The target is Excise, from Bippervirus.

Target sequence: MTDTTATTSDPPEPELTARQAAAEFGVPQRVFQYAAQRGLIPNRRVGNAYLLNRSGCAAYATAYRSRRRDRAAS

Starting nanobody, numbered sequentially along the chain: QVQLVETGGGLVQAGGSLRLSCVASGGSFLIFRAGWFRQAPGKERDFVAGIFWLIGSTYYQDSVKGRFTISRDNAKNTVYLQMNSLKPEDTAVYYCKAIAVDFDDFFRDFDVWGRGTLVTVSS

A model of the two together, with the target as the first chain:
């Protein structure tokens, strides 16, 4: 009868291709491709592409850039 | 080298509760995924619950949904499994697993397993 899916009262979280994530977060595309392939970011596969959870991409990019910033500063 | 240490196992009556803890330590790493697996006598090691570390999203084997809750404390590098409404079929050695990435190379991920902690649920 009623829709009881995992979807709550909030809209579904946006998903990004690795290319879109790279453009949005300023992190190389291959970083997101690797993270998707290794299951480090929530994702699903559609055809030959990965669709990554946007919140996961944001958090992953923050972690990645923090490491890059530390190394660059030294 | 990264080590995972589970605690909190023991003997409990059916219908009871236990809370397992798994502390990650050693080395230079970031945890991106963690989870719990279990192995009953004579059976294969089976997935129980998992968590994507940075955003906290969780997922569960169907047989434990509503009874078990995975959570983590990022500051302590600790993952937890709250087990409620325990049944004799939950009896197993519970293993913590983490998927971590080397601080120096985000293209070098690795799996780490704990030693396991025994949970016995008596009827």
């Amino acid at each position: 009868m009623t829709d009881t899916t995992a979807t709550t009262s909030d809209p579904p979280e946006p998903e990004l291709t690795a290319r879109q994530a790279a453009a949005e977060f300023g992190v190389p595309q291959r970083v997101f491709q690797y993270a998707a392939q290794r299951g480090l970011i929530p994702n699903r596969r559609v055809g030959n592409a990965y669709l990554l959870n946007r919140s996961g991409c944001a958090a992953y990019a923050t972690a990645y850039r923090s490491r890059r910033r530390d190394r660059a500063a030294s | 080298q990264v080590q995972l240490v589970e605690t909190g196992g023991g003997l409990v009556q059916a219908g009871g509760s236990l809370r397992l803890s798994c502390v990650a330590s050693g080395g230079s790493f970031l945890i991106f995924r963690a989870g719990w697996f279990r192995q009953a006598p004579g059976k294969e090691r089976d997935f129980v619950a998992g968590i994507f570390w940075l955003i906290g999203s969780t997922y569960y084997q169907d047989s434990v949904k509503g009874r078990f809750t995975i959570s983590r404390d990022n500051a302590k590098n600790t993952v937890y499994l709250q087990m409620n409404s325990l049944k004799p079929e939950d009896t197993a050695v519970y293993y913590c697993k983490a998927i971590a990435v080397d601080f120096d190379d985000f293209f070098r991920d690795f799996d780490v397993w704990g030693r396991g902690t025994l949970v016995t649920v008596s009827s």

The structures and the direction of every binding change came from computational prediction, and none was checked by measurement.

The first step was F106→E in the binder's CDR3, where the phenylalanine had packed against target Y60, A63, Y64 and R67. Predicted affinity fell, and the starting design remained the baseline. The glutamate only grazed target R71, the binder shifted, and binder D109 lost its backbone hydrogen bond to target Y34. Despite the nearby arginines, a carboxylate was probably a poor match for this largely aromatic surface.

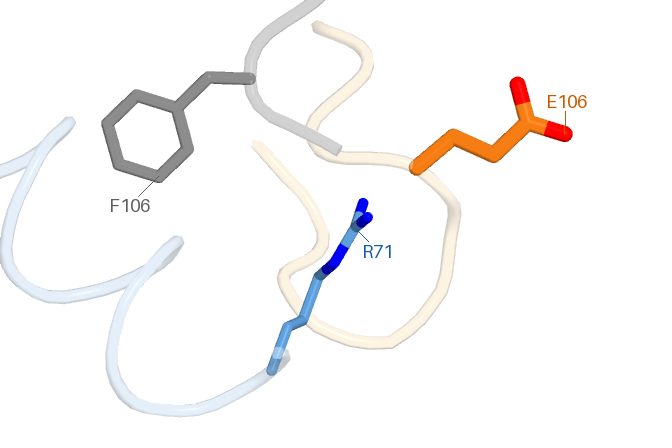
F106→E near target R71, with the old binder laid onto the new pose, the old side chain gray, the new one orange and the target blue. In every panel, a dashed line is a polar contact in that particular model; only those that persist from model to model count as bonds in the text.

Next came F32→Y in CDR1, adding a hydroxyl to a ring that rested on target L40, Y60 and A63. The mutation was computed to be unfavorable and was dropped. Tyrosine kept L40 and Y60 but lost A63, suggesting that the hydroxyl fitted awkwardly into this nonpolar patch.

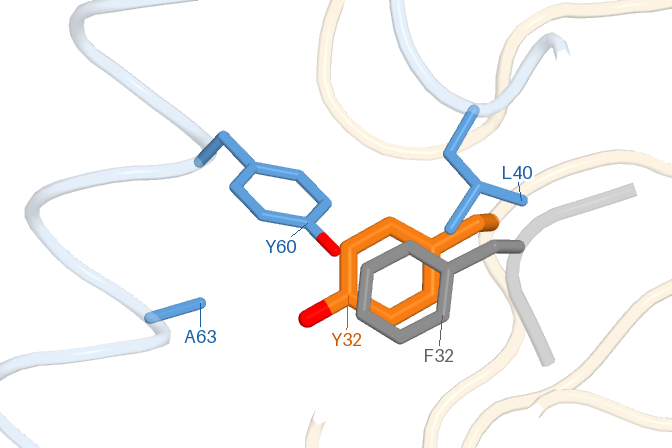
F32→Y with target L40, Y60 and A63.

Binder F107, in CDR3, lay against target R30, V31 and Y34, and its backbone hydrogen-bonded to Y34. F107→R was predicted to be harmful, so the baseline stood. The arginine made only glancing contact with Y34, and binder F32 lost target A63. Giving up the ring's packing and placing a positive charge near target R30 may both have contributed.

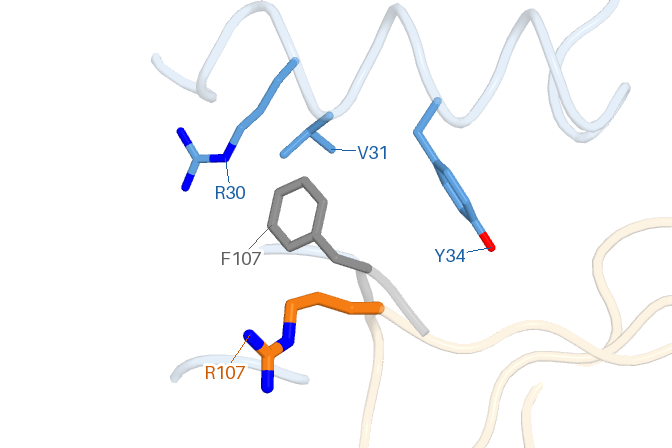
F107→R with target R30, V31 and Y34.

R33→E reversed the charge of a CDR1 residue that hydrogen-bonded to the backbone of target G39. Predicted affinity fell sharply, and the mutation was discarded. The variant could not be placed reliably on the target. Arginine can donate a hydrogen bond to a backbone carbonyl and glutamate cannot, so an anchor to this target loop had probably been removed.

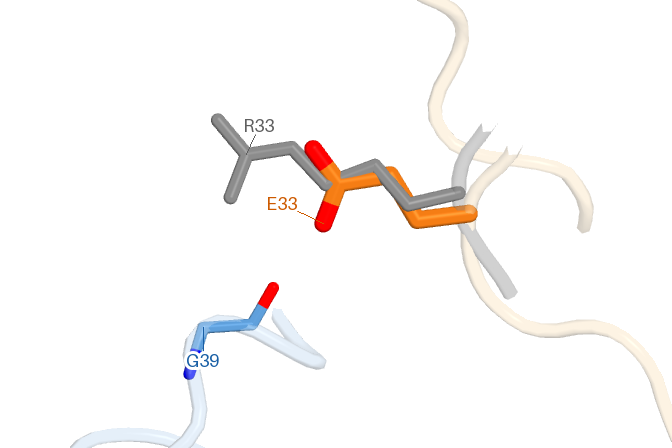
R33→E with target G39.

In CDR2, F52→L replaced a ring that covered target loop residues L40, I41 and P42. This was computed to be strongly unfavorable and was not kept. No dependable binding arrangement emerged. Leucine is also hydrophobic, so the loop seemed to need something more specific, perhaps the broad, flat face of the ring.

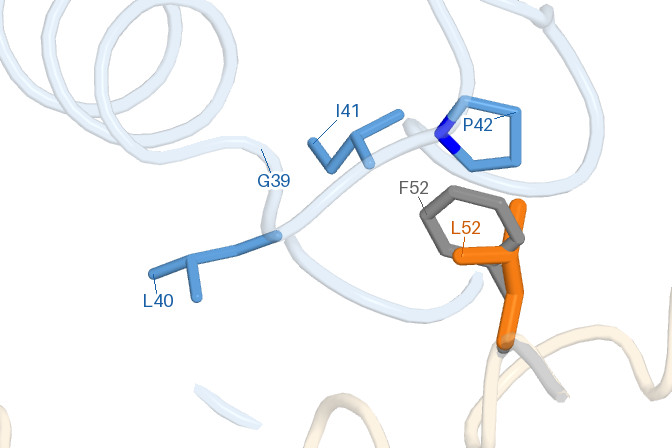
F52→L, laid onto the earlier design's pose, with target G39, L40, I41 and P42.

L54→N put a polar amide at a CDR2 position where leucine had touched target A59. It was predicted to be harmless, though with no gain the baseline kept leucine. Asparagine still packed on A59, which suggested that a side chain of similar size could serve here without being hydrophobic.

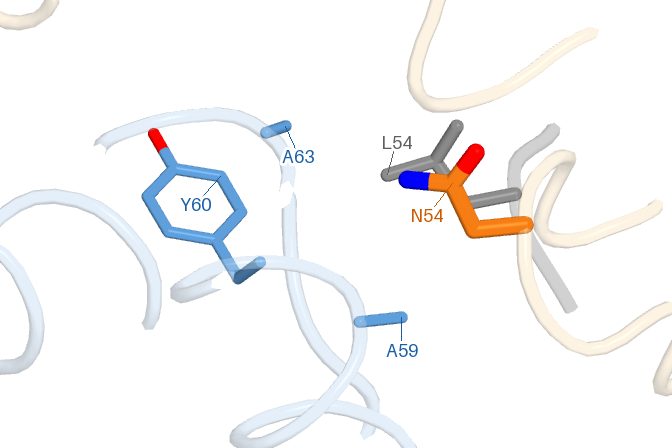
L54→N with target A59, Y60 and A63.

The following step, R108→K, changed a CDR3 residue that only brushed target Y34. Predicted affinity stayed about level, and the baseline was unchanged. Lysine brushed Y34 in the same way, although binder F32 lost its contact with target A63. A swap that preserved charge at the edge of the interface probably had little to disturb.

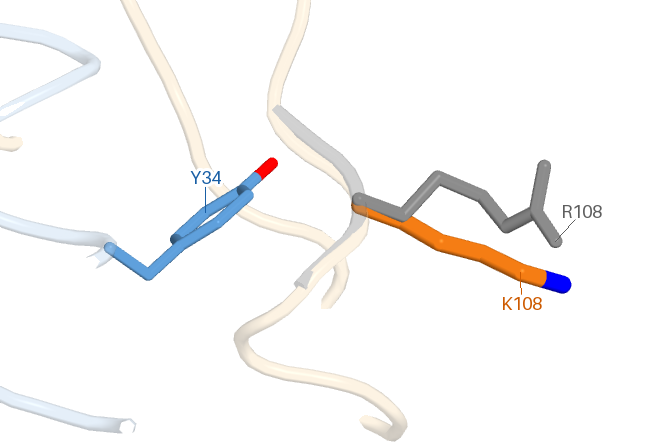
R108→K with target Y34.

F52→V returned to the CDR2 ring lying over target L40, I41 and P42. The mutation was predicted to be very harmful, and phenylalanine stayed. As with leucine, the model could not settle on a trustworthy complex. Both smaller aliphatic residues presumably left too much of the loop uncovered, though these steps could not separate size from aromatic character.

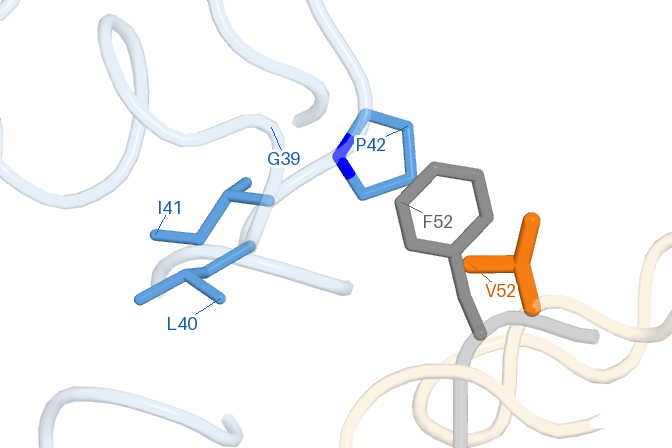
F52→V with target G39, L40, I41 and P42.

With F32→W, a larger ring system took the place of the CDR1 phenylalanine seated on target L40, Y60 and A63. Predicted affinity fell steeply, and the variant was set aside. Its position on the target was too uncertain to read contacts from. Together with the tyrosine result, this pointed to a snug site with little room beyond a phenyl ring.

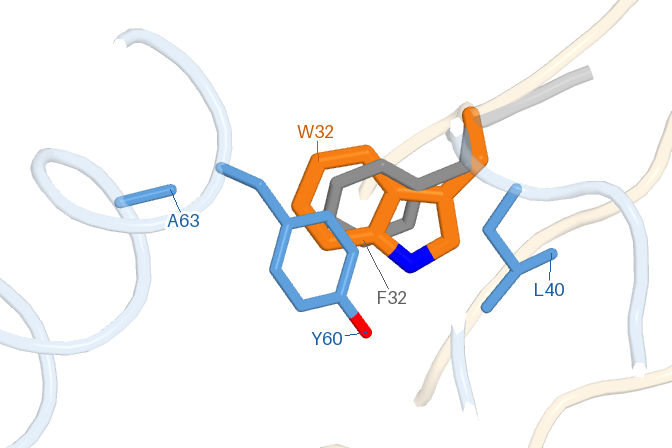
F32→W with target L40, Y60 and A63.

S57→N enlarged a CDR2 serine that lay just within reach of target P42. The change was computed to be roughly neutral and was not carried forward. Asparagine came close to target E13, P42 and N53 without engaging any firmly, and such light contacts were probably worth little.

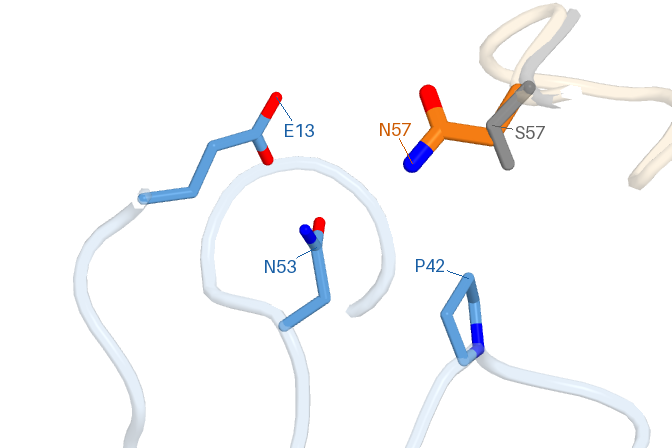
S57→N with target E13, P42 and N53.

L54→A trimmed the CDR2 leucine resting on target A59 to a methyl group. This step was computed to be unfavorable, leaving the baseline in place. Alanine hardly reached A59, and neighbouring binder I55 lost its packing on target G56. Since asparagine had been tolerated, the likely problem was lost reach more than lost hydrophobicity.

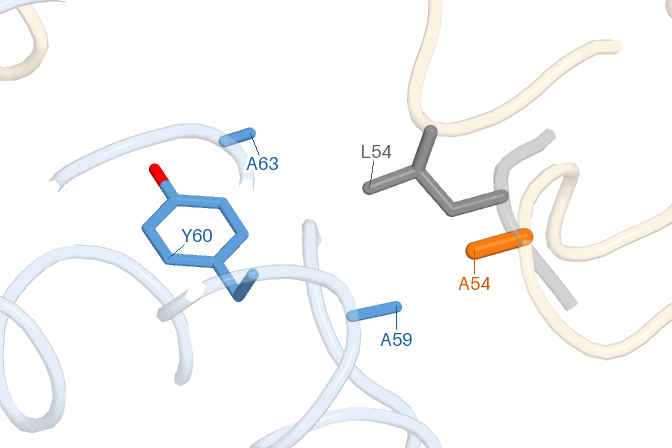
L54→A with target A59, Y60 and A63.

In CDR3, D104→F replaced an aspartate whose backbone hydrogen-bonded to target R71. Predicted affinity hardly moved, and aspartate was retained. The phenylalanine packed against S74 at the target's C terminus, while the R71 bond disappeared. One peripheral contact may simply have offset the other.

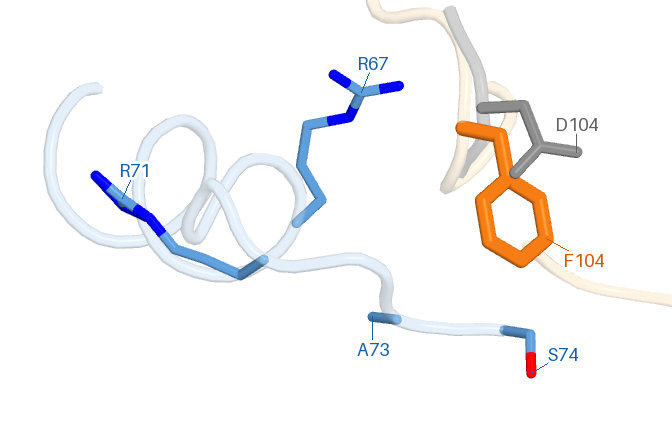
D104→F with target R67, R71, A73 and S74.

F106→Q put a neutral amide where the CDR3 ring had met target Y60, A63, Y64 and R67. It was predicted to be harmful and was rejected. Glutamine merely skimmed R67, and the binder moved. Binder F32 lost target A63, binder F107 lost target R30, and binder D109 lost its backbone bond to target Y34. Because both glutamine and glutamate displaced the binder, the missing ring was the likely common cause.

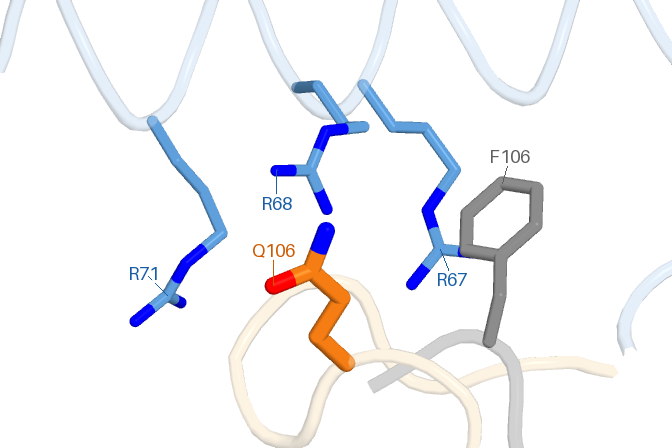
F106→Q with target R67, R68 and R71, the old binder laid onto the new pose.

F107→M offered a flexible hydrophobic chain in place of the CDR3 ring on target R30, V31 and Y34. Predicted affinity fell, so phenylalanine remained. Methionine preserved the packing on V31 and Y34 and the backbone bond to Y34, but lost R30. Its narrower side chain probably covered this helix less completely.

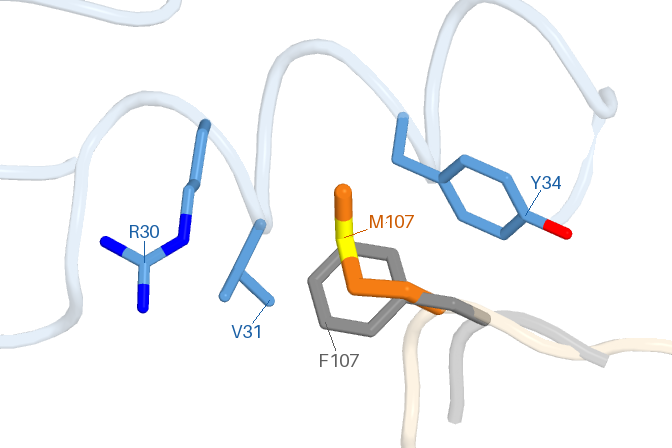
F107→M with target R30, V31 and Y34.

R33→S shortened the CDR1 residue bonded to the backbone of target G39. The result was computed to be strongly unfavorable, and the baseline held. Serine made only faint contact with target G39 and L40. New packing appeared between binder F52 and target G39, binder L54 and target Y60, and binder I99 and target R38. However, binder I55 lost target S55, and binder F107 and D109 both lost their backbone bonds to target Y34. As the glutamate variant had suggested, a long hydrogen-bond donor here seemed to keep the wider interface aligned.

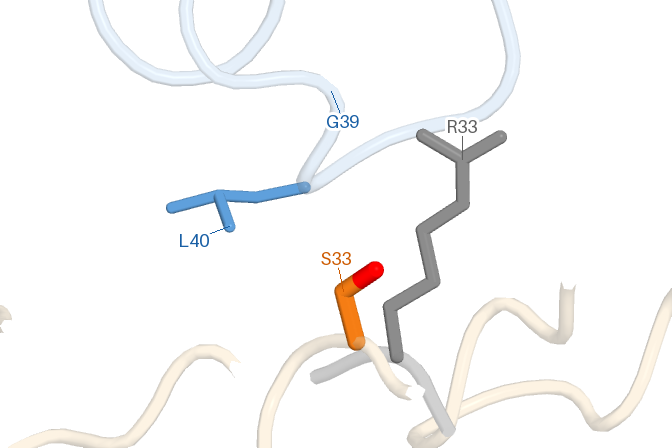
R33→S with target G39 and L40.

F107→Y added a hydroxyl to the CDR3 ring contacting target R30, V31 and Y34. The mutation was predicted to be harmful and was left behind. Tyrosine kept all the old contacts and added a hydrogen bond to R30, so the contacts alone did not explain the result. Possibly the new bond failed to repay the cost of stripping water from the hydroxyl.

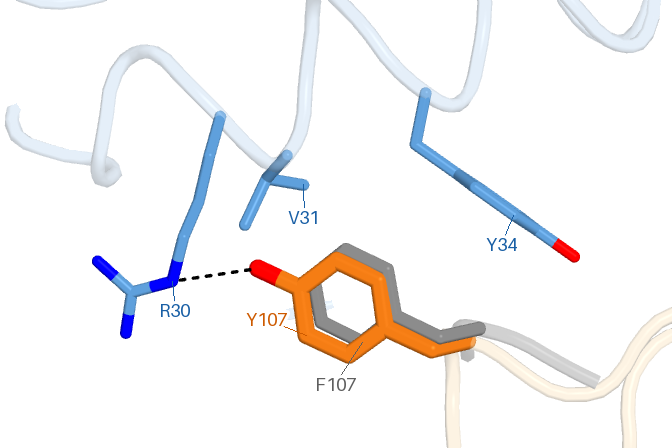
F107→Y with target R30, V31 and Y34.

S28→D introduced a negative charge at a CDR1 position with no consistent target contact. Predicted affinity rose, and this variant became the baseline. Aspartate made no consistent contact either, leaving no direct structural explanation. Longer-range attraction to the target's arginine-rich stretch around R68 was one plausible reason.

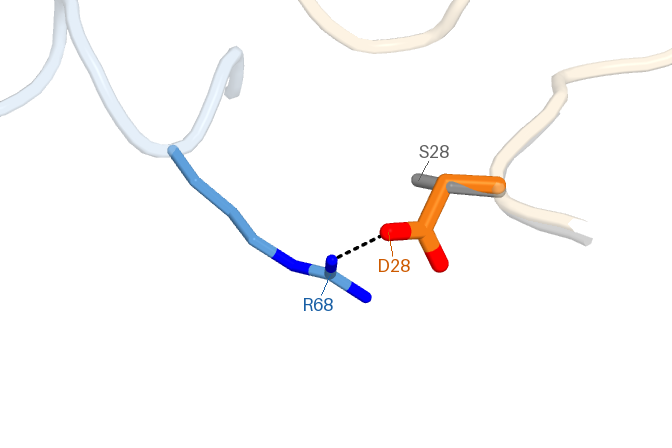
S28→D with target R68.

On the baseline carrying D28, F106→E again replaced the CDR3 ring packed against target Y60, A63, Y64 and R67. It was predicted to be very harmful and was discarded. The glutamate had no lasting contact with the target, and the binder shifted, with its F107 leaving target R30 and Y34 and picking up Y64. That neighbouring ring appeared to drift toward the vacated site, supporting the idea that binder F106 positioned the loop.

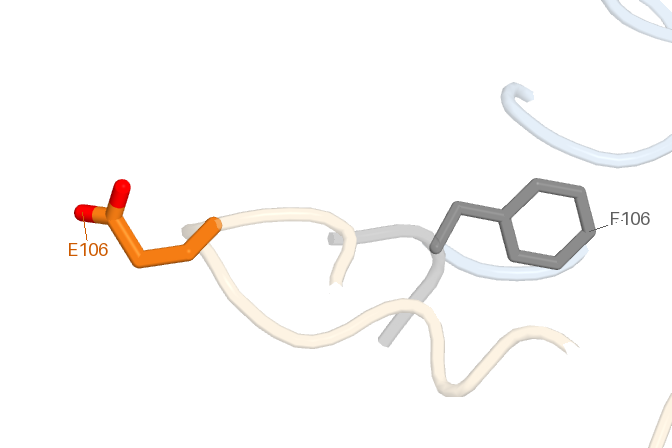
F106→E, with the old binder laid onto the new pose and no target residue near enough to draw.

F103→P, also made with D28 in place, changed a CDR3 residue that leaned on target R67. This mutation was predicted to be helpful and joined the baseline. Proline packed against target R68 and formed a hydrogen bond with it, backbone to backbone, while binder I99 gained packing on target L40. Proline has no backbone NH, so its carbonyl would be the acceptor. Its constrained ring may have favored a loop shape that presented that carbonyl to the target.

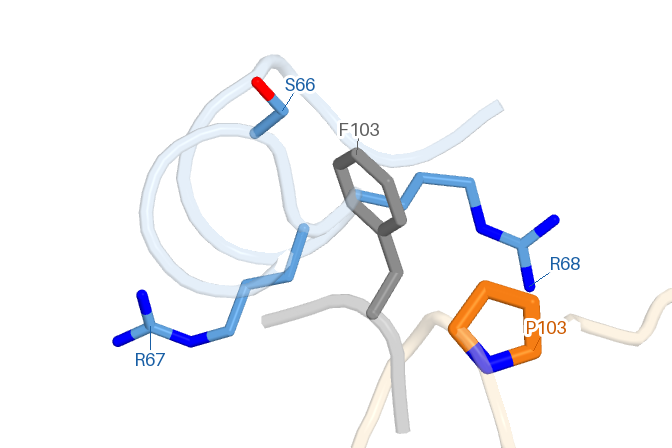
F103→P with target S66, R67 and R68.

The best design overall carried S28→D and F103→P: QVQLVETGGGLVQAGGSLRLSCVASGGDFLIFRAGWFRQAPGKERDFVAGIFWLIGSTYYQDSVKGRFTISRDNAKNTVYLQMNSLKPEDTAVYYCKAIAVDPDDFFRDFDVWGRGTLVTVSS

Its predicted affinity was far above that of the starting nanobody, and its interface was modelled with confidence. In this complex, binder D28 and D104 both formed salt bridges with target R68. The D28 bridge had not been seen with S28→D alone, so it may have depended on the altered CDR3.

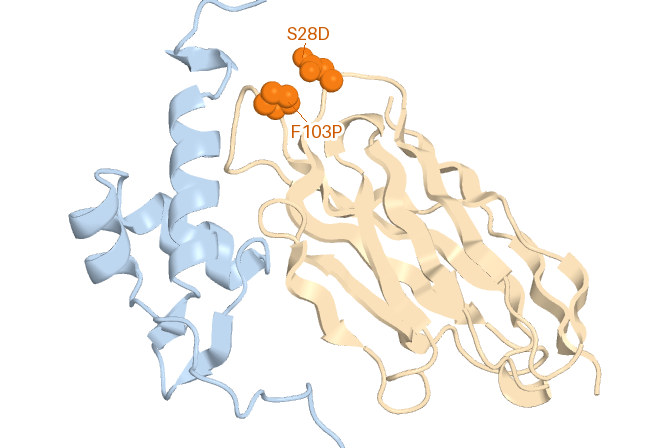
The whole final complex, with the target pale blue, the binder pale orange and the side chains changed by S28→D and F103→P as orange spheres.

For this target, the predictions favored an interface carried by phenylalanines: binder F32 on target L40, Y60 and A63; binder F52 on the target's L40–P42 loop; binder F106 on target Y60, A63, Y64 and R67; and binder F107 on target R30, V31 and Y34. They also favored arginine at binder position 33 to reach the backbone of target G39. Binder I55, on target P42, S55 and G56, and binder D109, on target Y34 and R38, supplied further contacts but were never varied. The predicted gains lay around this core, with an aspartate at binder position 28 and a proline at 103, both ending up against target R68.

Binder position 54 appeared to need more reach than alanine but accepted a polar side chain, while 57, 104 and 108 each tolerated the substitution tried. The predictions argued against enlarging the binder's ring at 32, shortening or reversing the charge of the residue at 33, using smaller aliphatic residues at 52, or putting polar ones at 106. At 107, even tyrosine with its extra hydrogen bond was computed to be less favorable than plain phenylalanine.